Side-chain replacements in a minibinder against ribosomal protein uS8

The target is small ribosomal subunit protein uS8 from Mycoplasmoides gallisepticum.

Target sequence: MHFDPVADIITKINNANRAKIVELQTEASKLKVAILNILLNEGYIRGYEIYDNKEKTKSILKIKLKFDENRVSSLNGIKQISKPGLRIYVSAEKLPKVLNGLGIAIVSTNEGLMTDKLARAKKIGGEVLAYVW

Starting binder sequence: QNHELSEEELERIEEAFDEDRDAIEREYRESGGRSEEDQERFVARILAAIAAFPRAIKEQAEQNQ

Structure prediction before any mutation:
Amino acid sequence: MHFDPVADIITKINNANRAKIVELQTEASKLKVAILNILLNEGYIRGYEIYDNKEKTKSILKIKLKFDENRVSSLNGIKQISKPGLRIYVSAEKLPKVLNGLGIAIVSTNEGLMTDKLARAKKIGGEVLAYVW
Amino acid sequence: QNHELSEEELERIEEAFDEDRDAIEREYRESGGRSEEDQERFVARILAAIAAFPRAIKEQAEQNQ
Repeated sequence: MHFDPVADIITKINNANRAKIVELQTEASKLKVAILNILLNEGYIRGYEIYDNKEKTKSILKIKLKFDENRVSSLNGIKQISKPGLRIYVSAEKLPKVLNGLGIAIVSTNEGLMTDKLARAKKIGGEVLAYVW
Repeated sequence: QNHELSEEELERIEEAFDEDRDAIEREYRESGGRSEEDQERFVARILAAIAAFPRAIKEQAEQNQ
């Protein structure tokens, strides 16, 4: 049974966002943390915290979504691109622009996860994990 | 919050997107996906379909005004 941490965190974020729930939890992983750092730095979420569970057998991510006073989310949407059954690799020159630059693509490169803008600036390609807008 | 979609409008757009993406993926898998041209065409189609989803959301929200 194969676990897909990208699908897991995207699904949970979308569900919480649509339900206007400001906090959600998921089992931590290095890949999820890297994704959350990009979302935080780009202003899509308020933040996240990592806790060990009571038994200290696993770590839990507590993610805080960002809503304004009218309950409008800073995150309009997030969609998984690369999936375990079908990975999408793109050269630096062919990296997509989301909404003409108003959104981002999350790209997994040999230098780590980064936005499409940074990957293009560094002239490195990679696996496109998700679109965010 | 001038452009919010109803749950039904959002669901319809998401279903259309999911169907389009599934069809593109199926065509690629059935082609075998071995040549560089097949892979490049698949990537371009998938990225175009995914890029269209936020535009469809925005266009529907503008129609609701």

All structures here are computed, and every effect on binding is a prediction drawn from them rather than a measurement.

The first binder mutant, Phe17→Asp/Arg29→Val/Pro54→Lys, is a poorer predicted binder than the starting design, which remains the parent sequence. Phe17 originally lies against target Lys79, and Pro54 against target Leu99 and Trp133. The mutant cannot be placed reliably, perhaps because charged groups suit these packing sites badly.

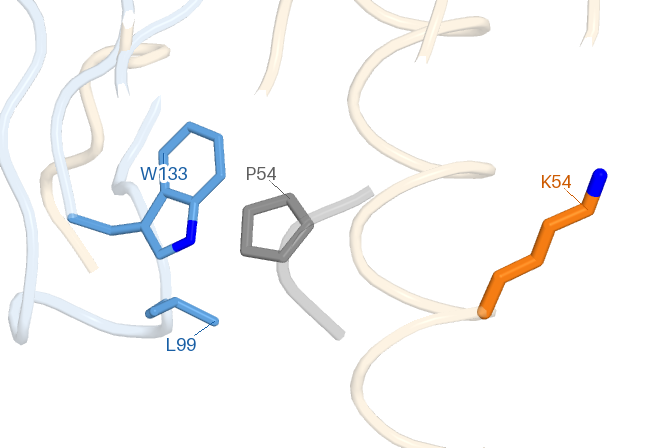
Pro54→Lys laid onto the parent pose near target Leu99 and Trp133, with the old side chain gray, the new one orange and target residues blue. In every panel, a dashed line is a polar contact in that particular model; the text follows the consensus of the predictions, so the two can differ.

Glu4→Gln/Arg29→Glu/Leu47→Tyr is predicted to be harmless but brings no gain and is not kept. Position 47, in helix 2, trades target Pro96 for Val90 and Lys94. As the binder shifts, its Glu7 takes over from Glu14 in the salt bridge to target Arg18, so gains may offset losses.

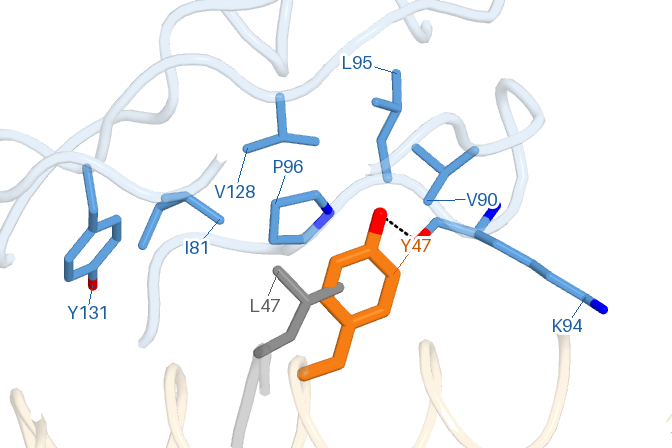
Leu47→Tyr with target Val90, Lys94 and Pro96.

Glu14→Tyr/Phe17→Val/Tyr28→Leu is predicted to be harmful. In the parent sequence these helix 1 residues meet target Arg18, Lys79 and Leu86, respectively. An acid and two packing rings are replaced together, and no dependable pose remains to separate their effects.

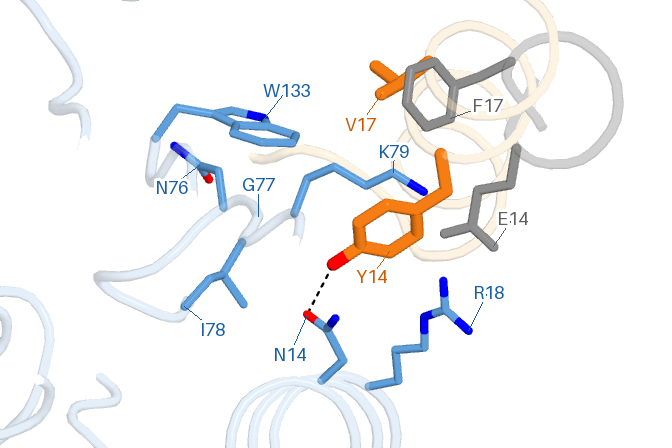
Glu14→Tyr/Phe17→Val with target Arg18, Lys79 and Trp133.

Glu25→Ala/Tyr28→Arg/Ile50→Leu gives a poorer predicted binder. It removes the acid paired with target Lys83, puts a charge beside target Leu86 and reshapes the side chain touching target Ile81 and Tyr131. Its new contacts are uncertain.

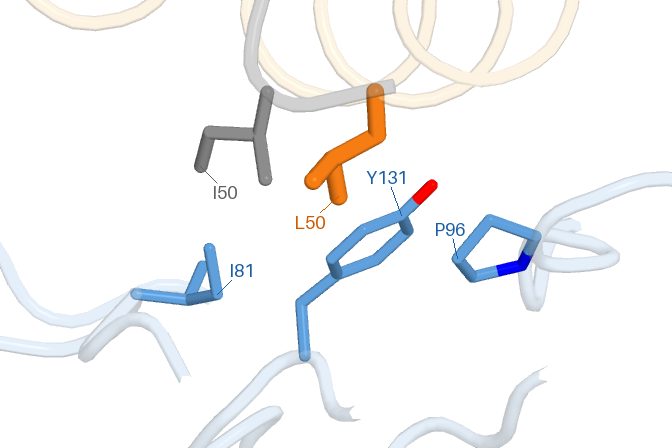
Ile50→Leu with target Ile81, Pro96 and Tyr131.

For Glu25→Thr/Arg29→Leu/Phe53→Gln, the predicted effect is harmful. Glu25 normally pairs with target Lys83, while Phe53 rests on target Lys79 and Trp133. Losing either the charge or the ring could explain why no clear binding mode emerges.

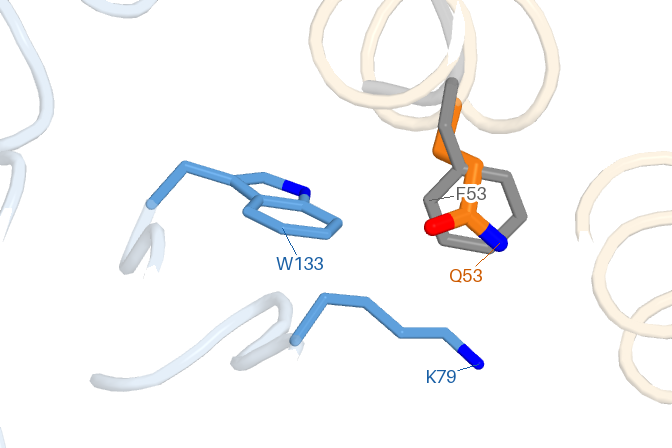
Phe53→Gln with target Lys79 and Trp133.

The mutant Glu14→Val/Arg29→Tyr/Ile50→Leu is a poorer predicted binder. Valine cannot form the salt bridge to target Arg18, and leucine branches differently from the isoleucine beside target Ile81 and Tyr131. Without a trustworthy pose, either may contribute.

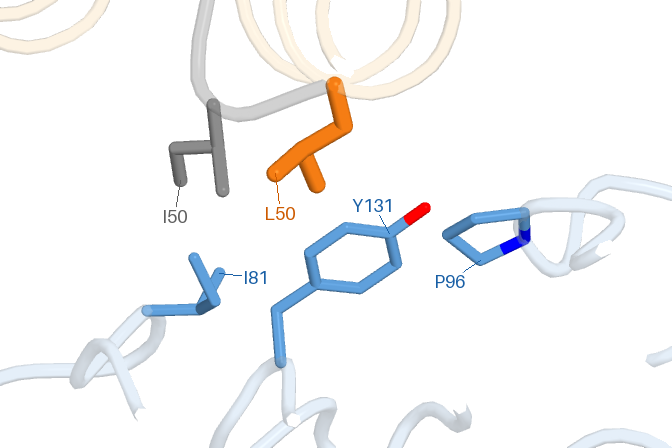
Ile50→Leu beside target Ile81, Pro96 and Tyr131.

Leu10→Asn leaves predicted binding about level and is not adopted. Leucine only grazes target Arg18, whereas asparagine hydrogen-bonds to target Trp133 and the Asn76 backbone. In the shifted pose, binder Phe53 leaves target Lys79 and binder Pro54 leaves target Trp133, which may cancel the benefit.

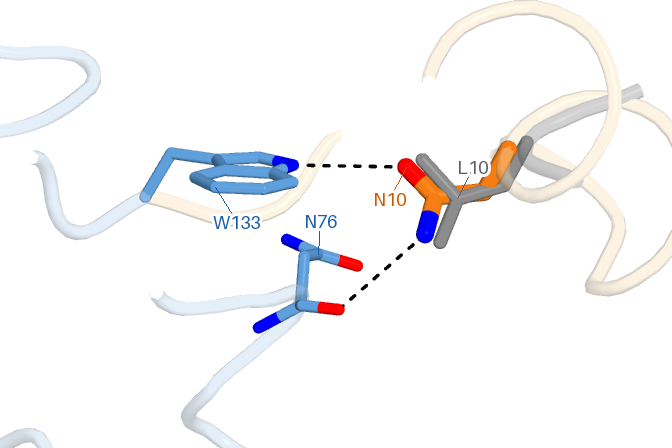
Leu10→Asn with target Asn76 and Trp133, the old binder laid onto the new pose.

Glu14→Ile alone is predicted to be harmful. It removes the carboxylate that pairs with target Arg18, and the binder no longer settles convincingly on the target. This single replacement suggests that an acid suits this basic patch better than a hydrophobic side chain.

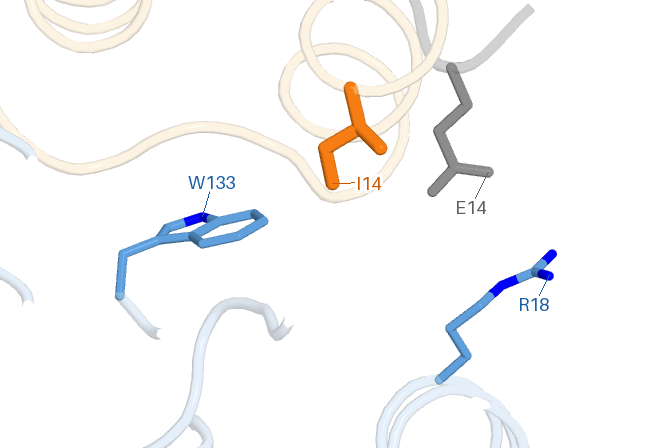
Glu14→Ile with target Arg18 and Trp133.

Leu10→Lys is predicted to be neutral, and the parent sequence stands. Lysine gives up the marginal contact with target Arg18 and finds no lasting partner. The binder shifts, gaining a salt bridge from its Glu7 to target Lys20 while its Ile50 and Phe53 lose some packing, plausibly an even exchange.

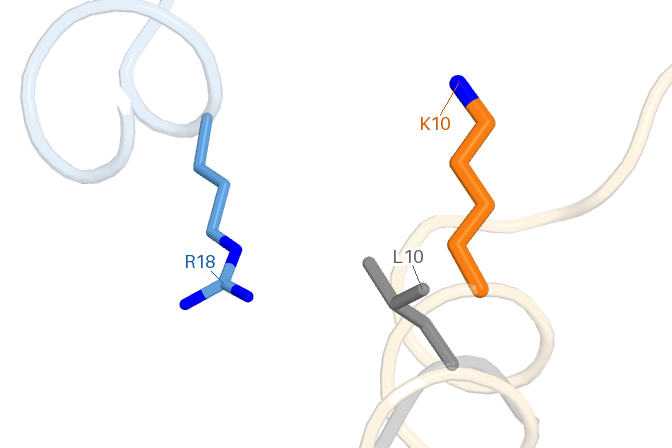
Leu10→Lys with target Arg18.

With Gln1→Met/Glu14→Met/Arg21→Lys, the design is a poorer predicted binder. Arg21 hydrogen-bonds to the backbone of target Gln80 and Ile81, which lysine's single amino group may span less well. The mutant's placement is unresolved, however, and losing Glu14 could suffice.

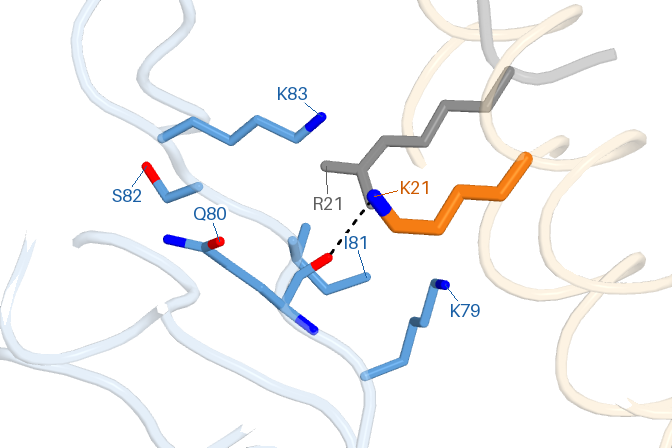
Arg21→Lys with target Gln80, Ile81 and Lys83.

Arg21→Glu/Arg29→Ala/Phe42→Ile is predicted to be harmful. Glutamate would relieve the like-charge pairing with target Lys83, but cannot donate arginine's hydrogen bonds to the target backbone. The ring against target Leu86 and Ile88 also goes, and no reliable pose results.

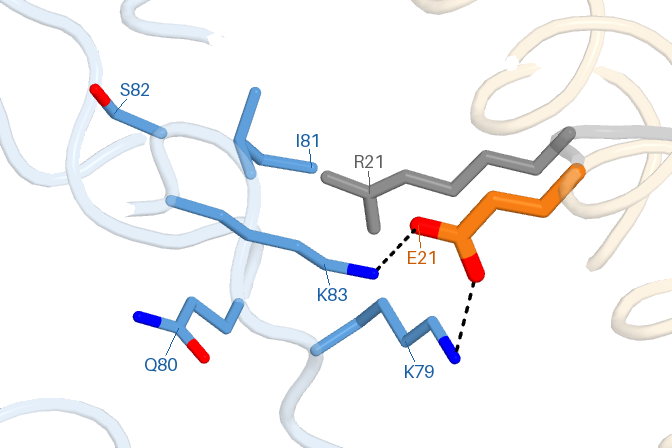
Arg21→Glu with target Lys79, Gln80, Ile81 and Lys83.

Glu25→Lys/Phe42→Ser/Val43→Ala yields a poorer predicted binder. The charge facing target Lys83 is reversed, and the side chains covering target Leu86 and Ile88 shrink. Repulsion and lost packing are plausible causes, although the new contacts are undefined.

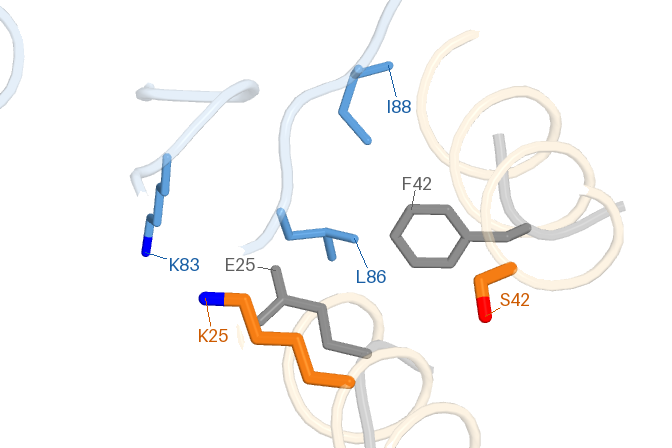
Glu25→Lys/Phe42→Ser with target Lys83, Leu86 and Ile88.

Val43→Asn makes a far better predicted binder and becomes the parent sequence. Valine in helix 2 touches target Ile88, whereas asparagine has no persistent contact. The pose shifts so that binder Leu10, Glu14 and Phe17 gain packing against target Trp133, Lys79 and Ile81, respectively. Losses include the salt bridge from binder Glu25 to target Lys83. The benefit therefore seems to come indirectly, from reseating helix 1.

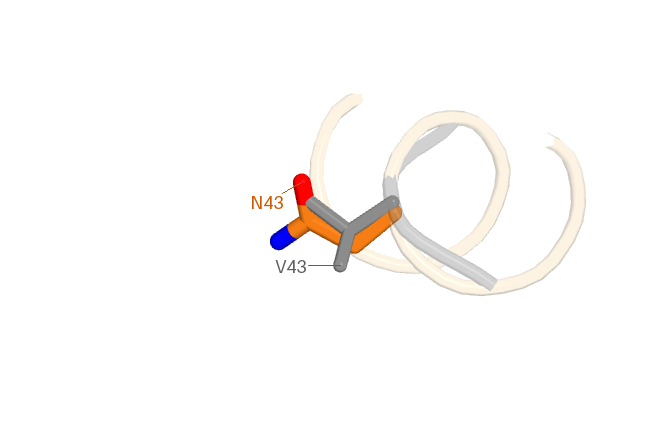
Val43→Asn, the old binder laid onto the new pose, with no target residue near enough to draw.

On this background, Glu15→Arg/Ala51→Tyr/Lys58→Val is predicted to be helpful and is carried forward. Where Ala51 only brushes the target, tyrosine lies against target Pro96 and hydrogen-bonds to the Lys94 backbone. Val58 turns a glancing contact with target Leu99 into hydrophobic packing, and position 15 stays off the interface. Binder Glu25 also regains its salt bridge. The two helix 2 replacements are plausible contributors, but neither is tested alone.

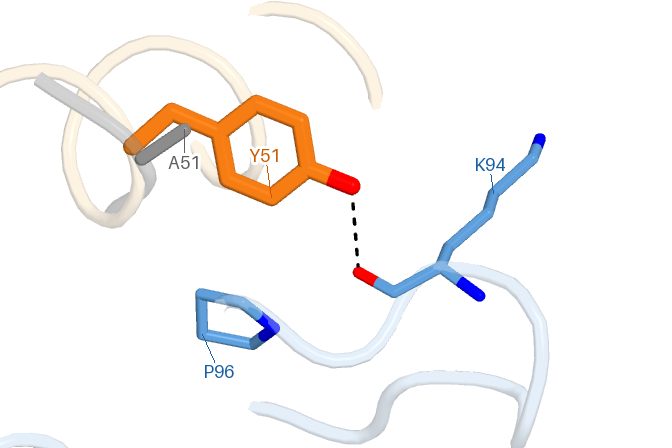
Ala51→Tyr with target Lys94 and Pro96.

Phe17→Leu is a far poorer predicted binder than this parent sequence. Phenylalanine spans target Lys79 and Ile81, but leucine reaches only Lys79, and binder Arg21, Ile24 and Glu25 lose packing further along helix 1. Hydrophobicity alone appears insufficient here, and the ring's size and shape probably matter.

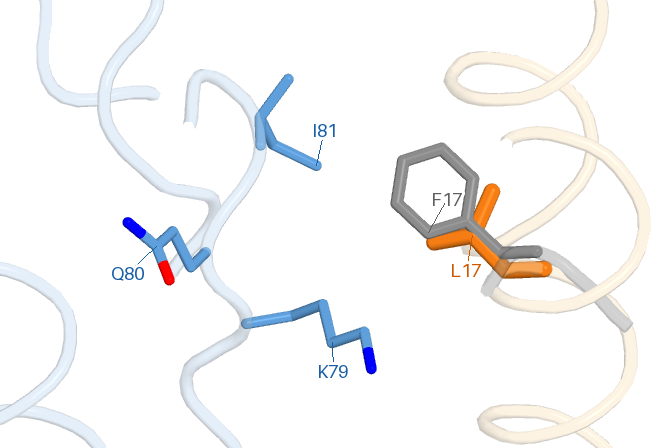
Phe17→Leu with target Lys79, Gln80 and Ile81.

Leu10→Asn/Ile50→Leu/Ala52→Arg is predicted to be very harmful. The binder adopts a different pose, in which position 10 loses target Trp133 and position 50 moves its packing from target Ile88 and Pro96 to Tyr131 and Trp133. Position 52 has no stable partner before or after. Asn10 is tolerated in the starting design, but may cost more now that leucine has a packing role.

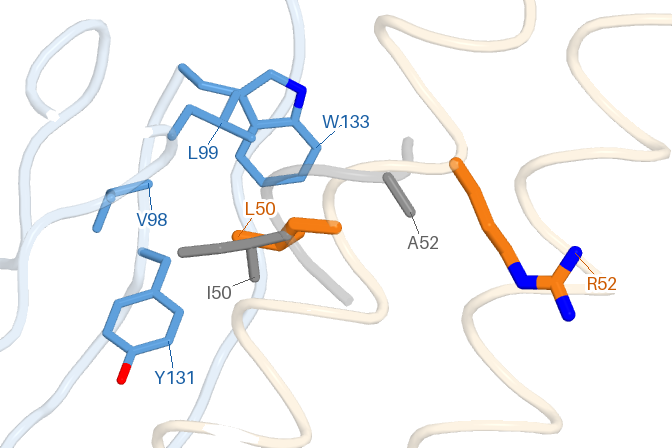
Ile50→Leu/Ala52→Arg with target Val98, Leu99, Tyr131 and Trp133, the old binder laid onto the new pose.

His3→Pro/Glu14→Val/Pro54→Ala produces a much poorer predicted binder. In the parent sequence, the loop residue His3 touches target Asn76, Glu14 engages target Arg18 and Lys79, and Pro54 fits against target Val98 and Tyr131. The mutant has no credible pose, and the loss cannot be assigned to one site.

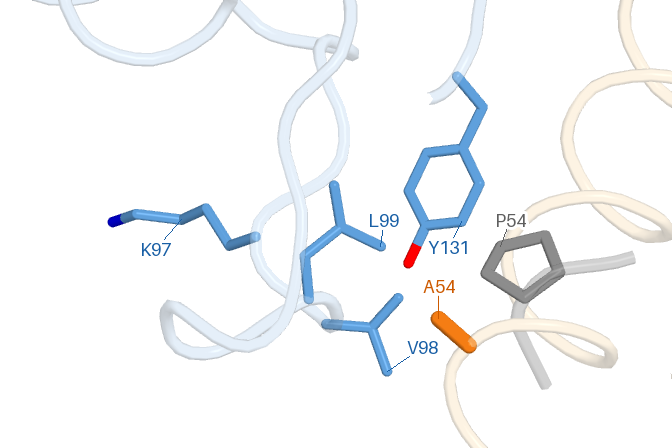
Pro54→Ala with target Val98, Leu99 and Tyr131.

Glu4→Asp/Phe42→Leu/Ala61→Leu is a better predicted binder and becomes the parent sequence. Positions 4 and 42 make no sustained contact on either side of this change, Phe42 having already left the interface. Leu61 lightly touches target Leu99, which alanine does not, and binder Tyr28 gains packing against target Leu86. These small differences do not clearly explain the gain.

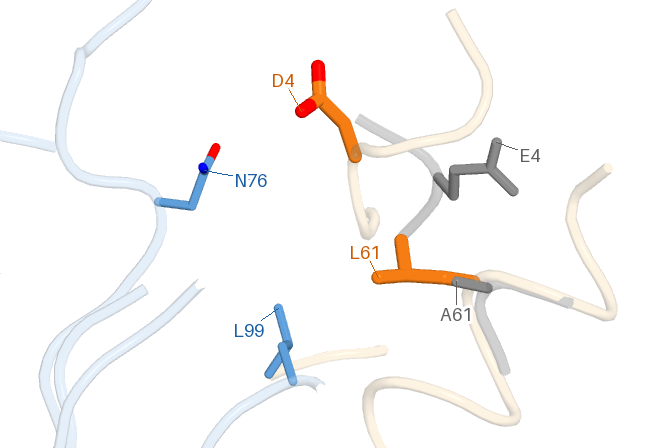
Glu4→Asp/Ala61→Leu with target Asn76 and Leu99.

For Leu10→Val/Glu14→Leu/Glu25→Ile, the predicted effect is strongly harmful. The side chain against target Trp133 shortens, and the acids beside target Lys79 and Lys83 become hydrophobic. Weaker charge complementarity may be why the mutant cannot be positioned with confidence.

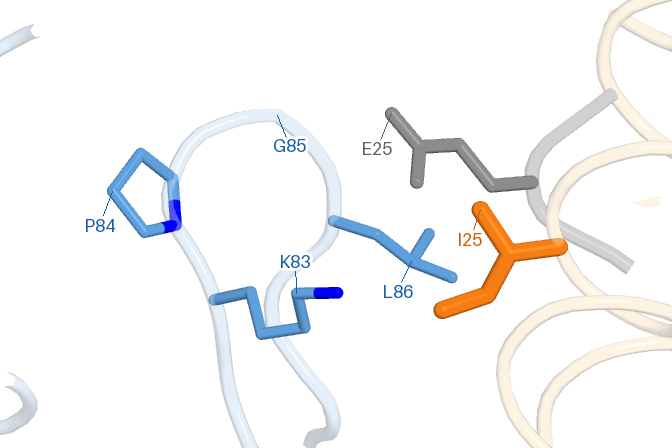
Glu25→Ile with target Lys83, Gly85 and Leu86.

The best design overall carries Glu4→Asp/Glu15→Arg/Phe42→Leu/Val43→Asn/Ala51→Tyr/Lys58→Val/Ala61→Leu. It is a far better predicted binder than the starting design, with a confidently modeled interface.

Final binder sequence: QNHDLSEEELERIERAFDEDRDAIEREYRESGGRSEEDQERLNARILAAIYAFPRAIVEQLEQNQ

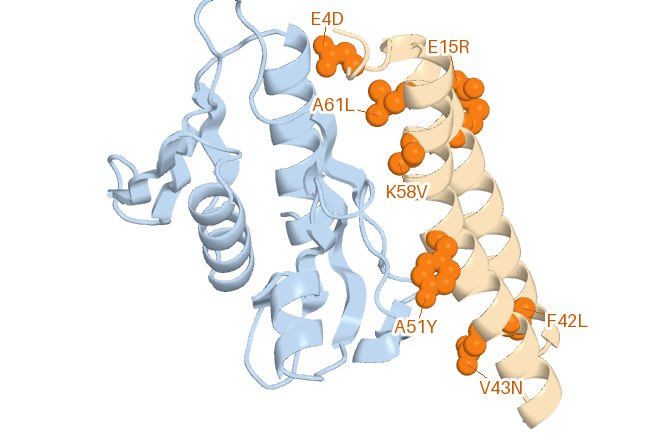
The final complex, with the target pale blue, the binder pale orange and side chains that differ from the start as orange spheres.

Against this target, the predictions favor a helix 1 that combines nonpolar packing with acids. Binder Leu10 covers target Trp133, the Phe17 ring spans target Lys79 and Ile81, and Ile24 and Tyr28 meet target Leu86. Binder Glu14 and Asp18 face target Lys79, Asp22 and Glu25 pair with target Lys83, and Arg21 donates hydrogen bonds to the target backbone at Gln80 and Ile81.

On helix 2 they favor mostly hydrophobic and aromatic side chains: Ile46 and Ile50 at target Ile88, Tyr51 at target Lys94 and Pro96, Phe53 and Pro54 around target Tyr131, and Ile57 and Val58 at target Leu99. Binder position 43 does much better with asparagine than valine, despite its lack of a direct partner. The predictions argue most directly against shrinking Phe17 to leucine or making Glu14 hydrophobic. Replacing Arg21, Glu25, Ile50, Phe53 or Pro54 also looks unfavorable, although that evidence comes only from combined replacements.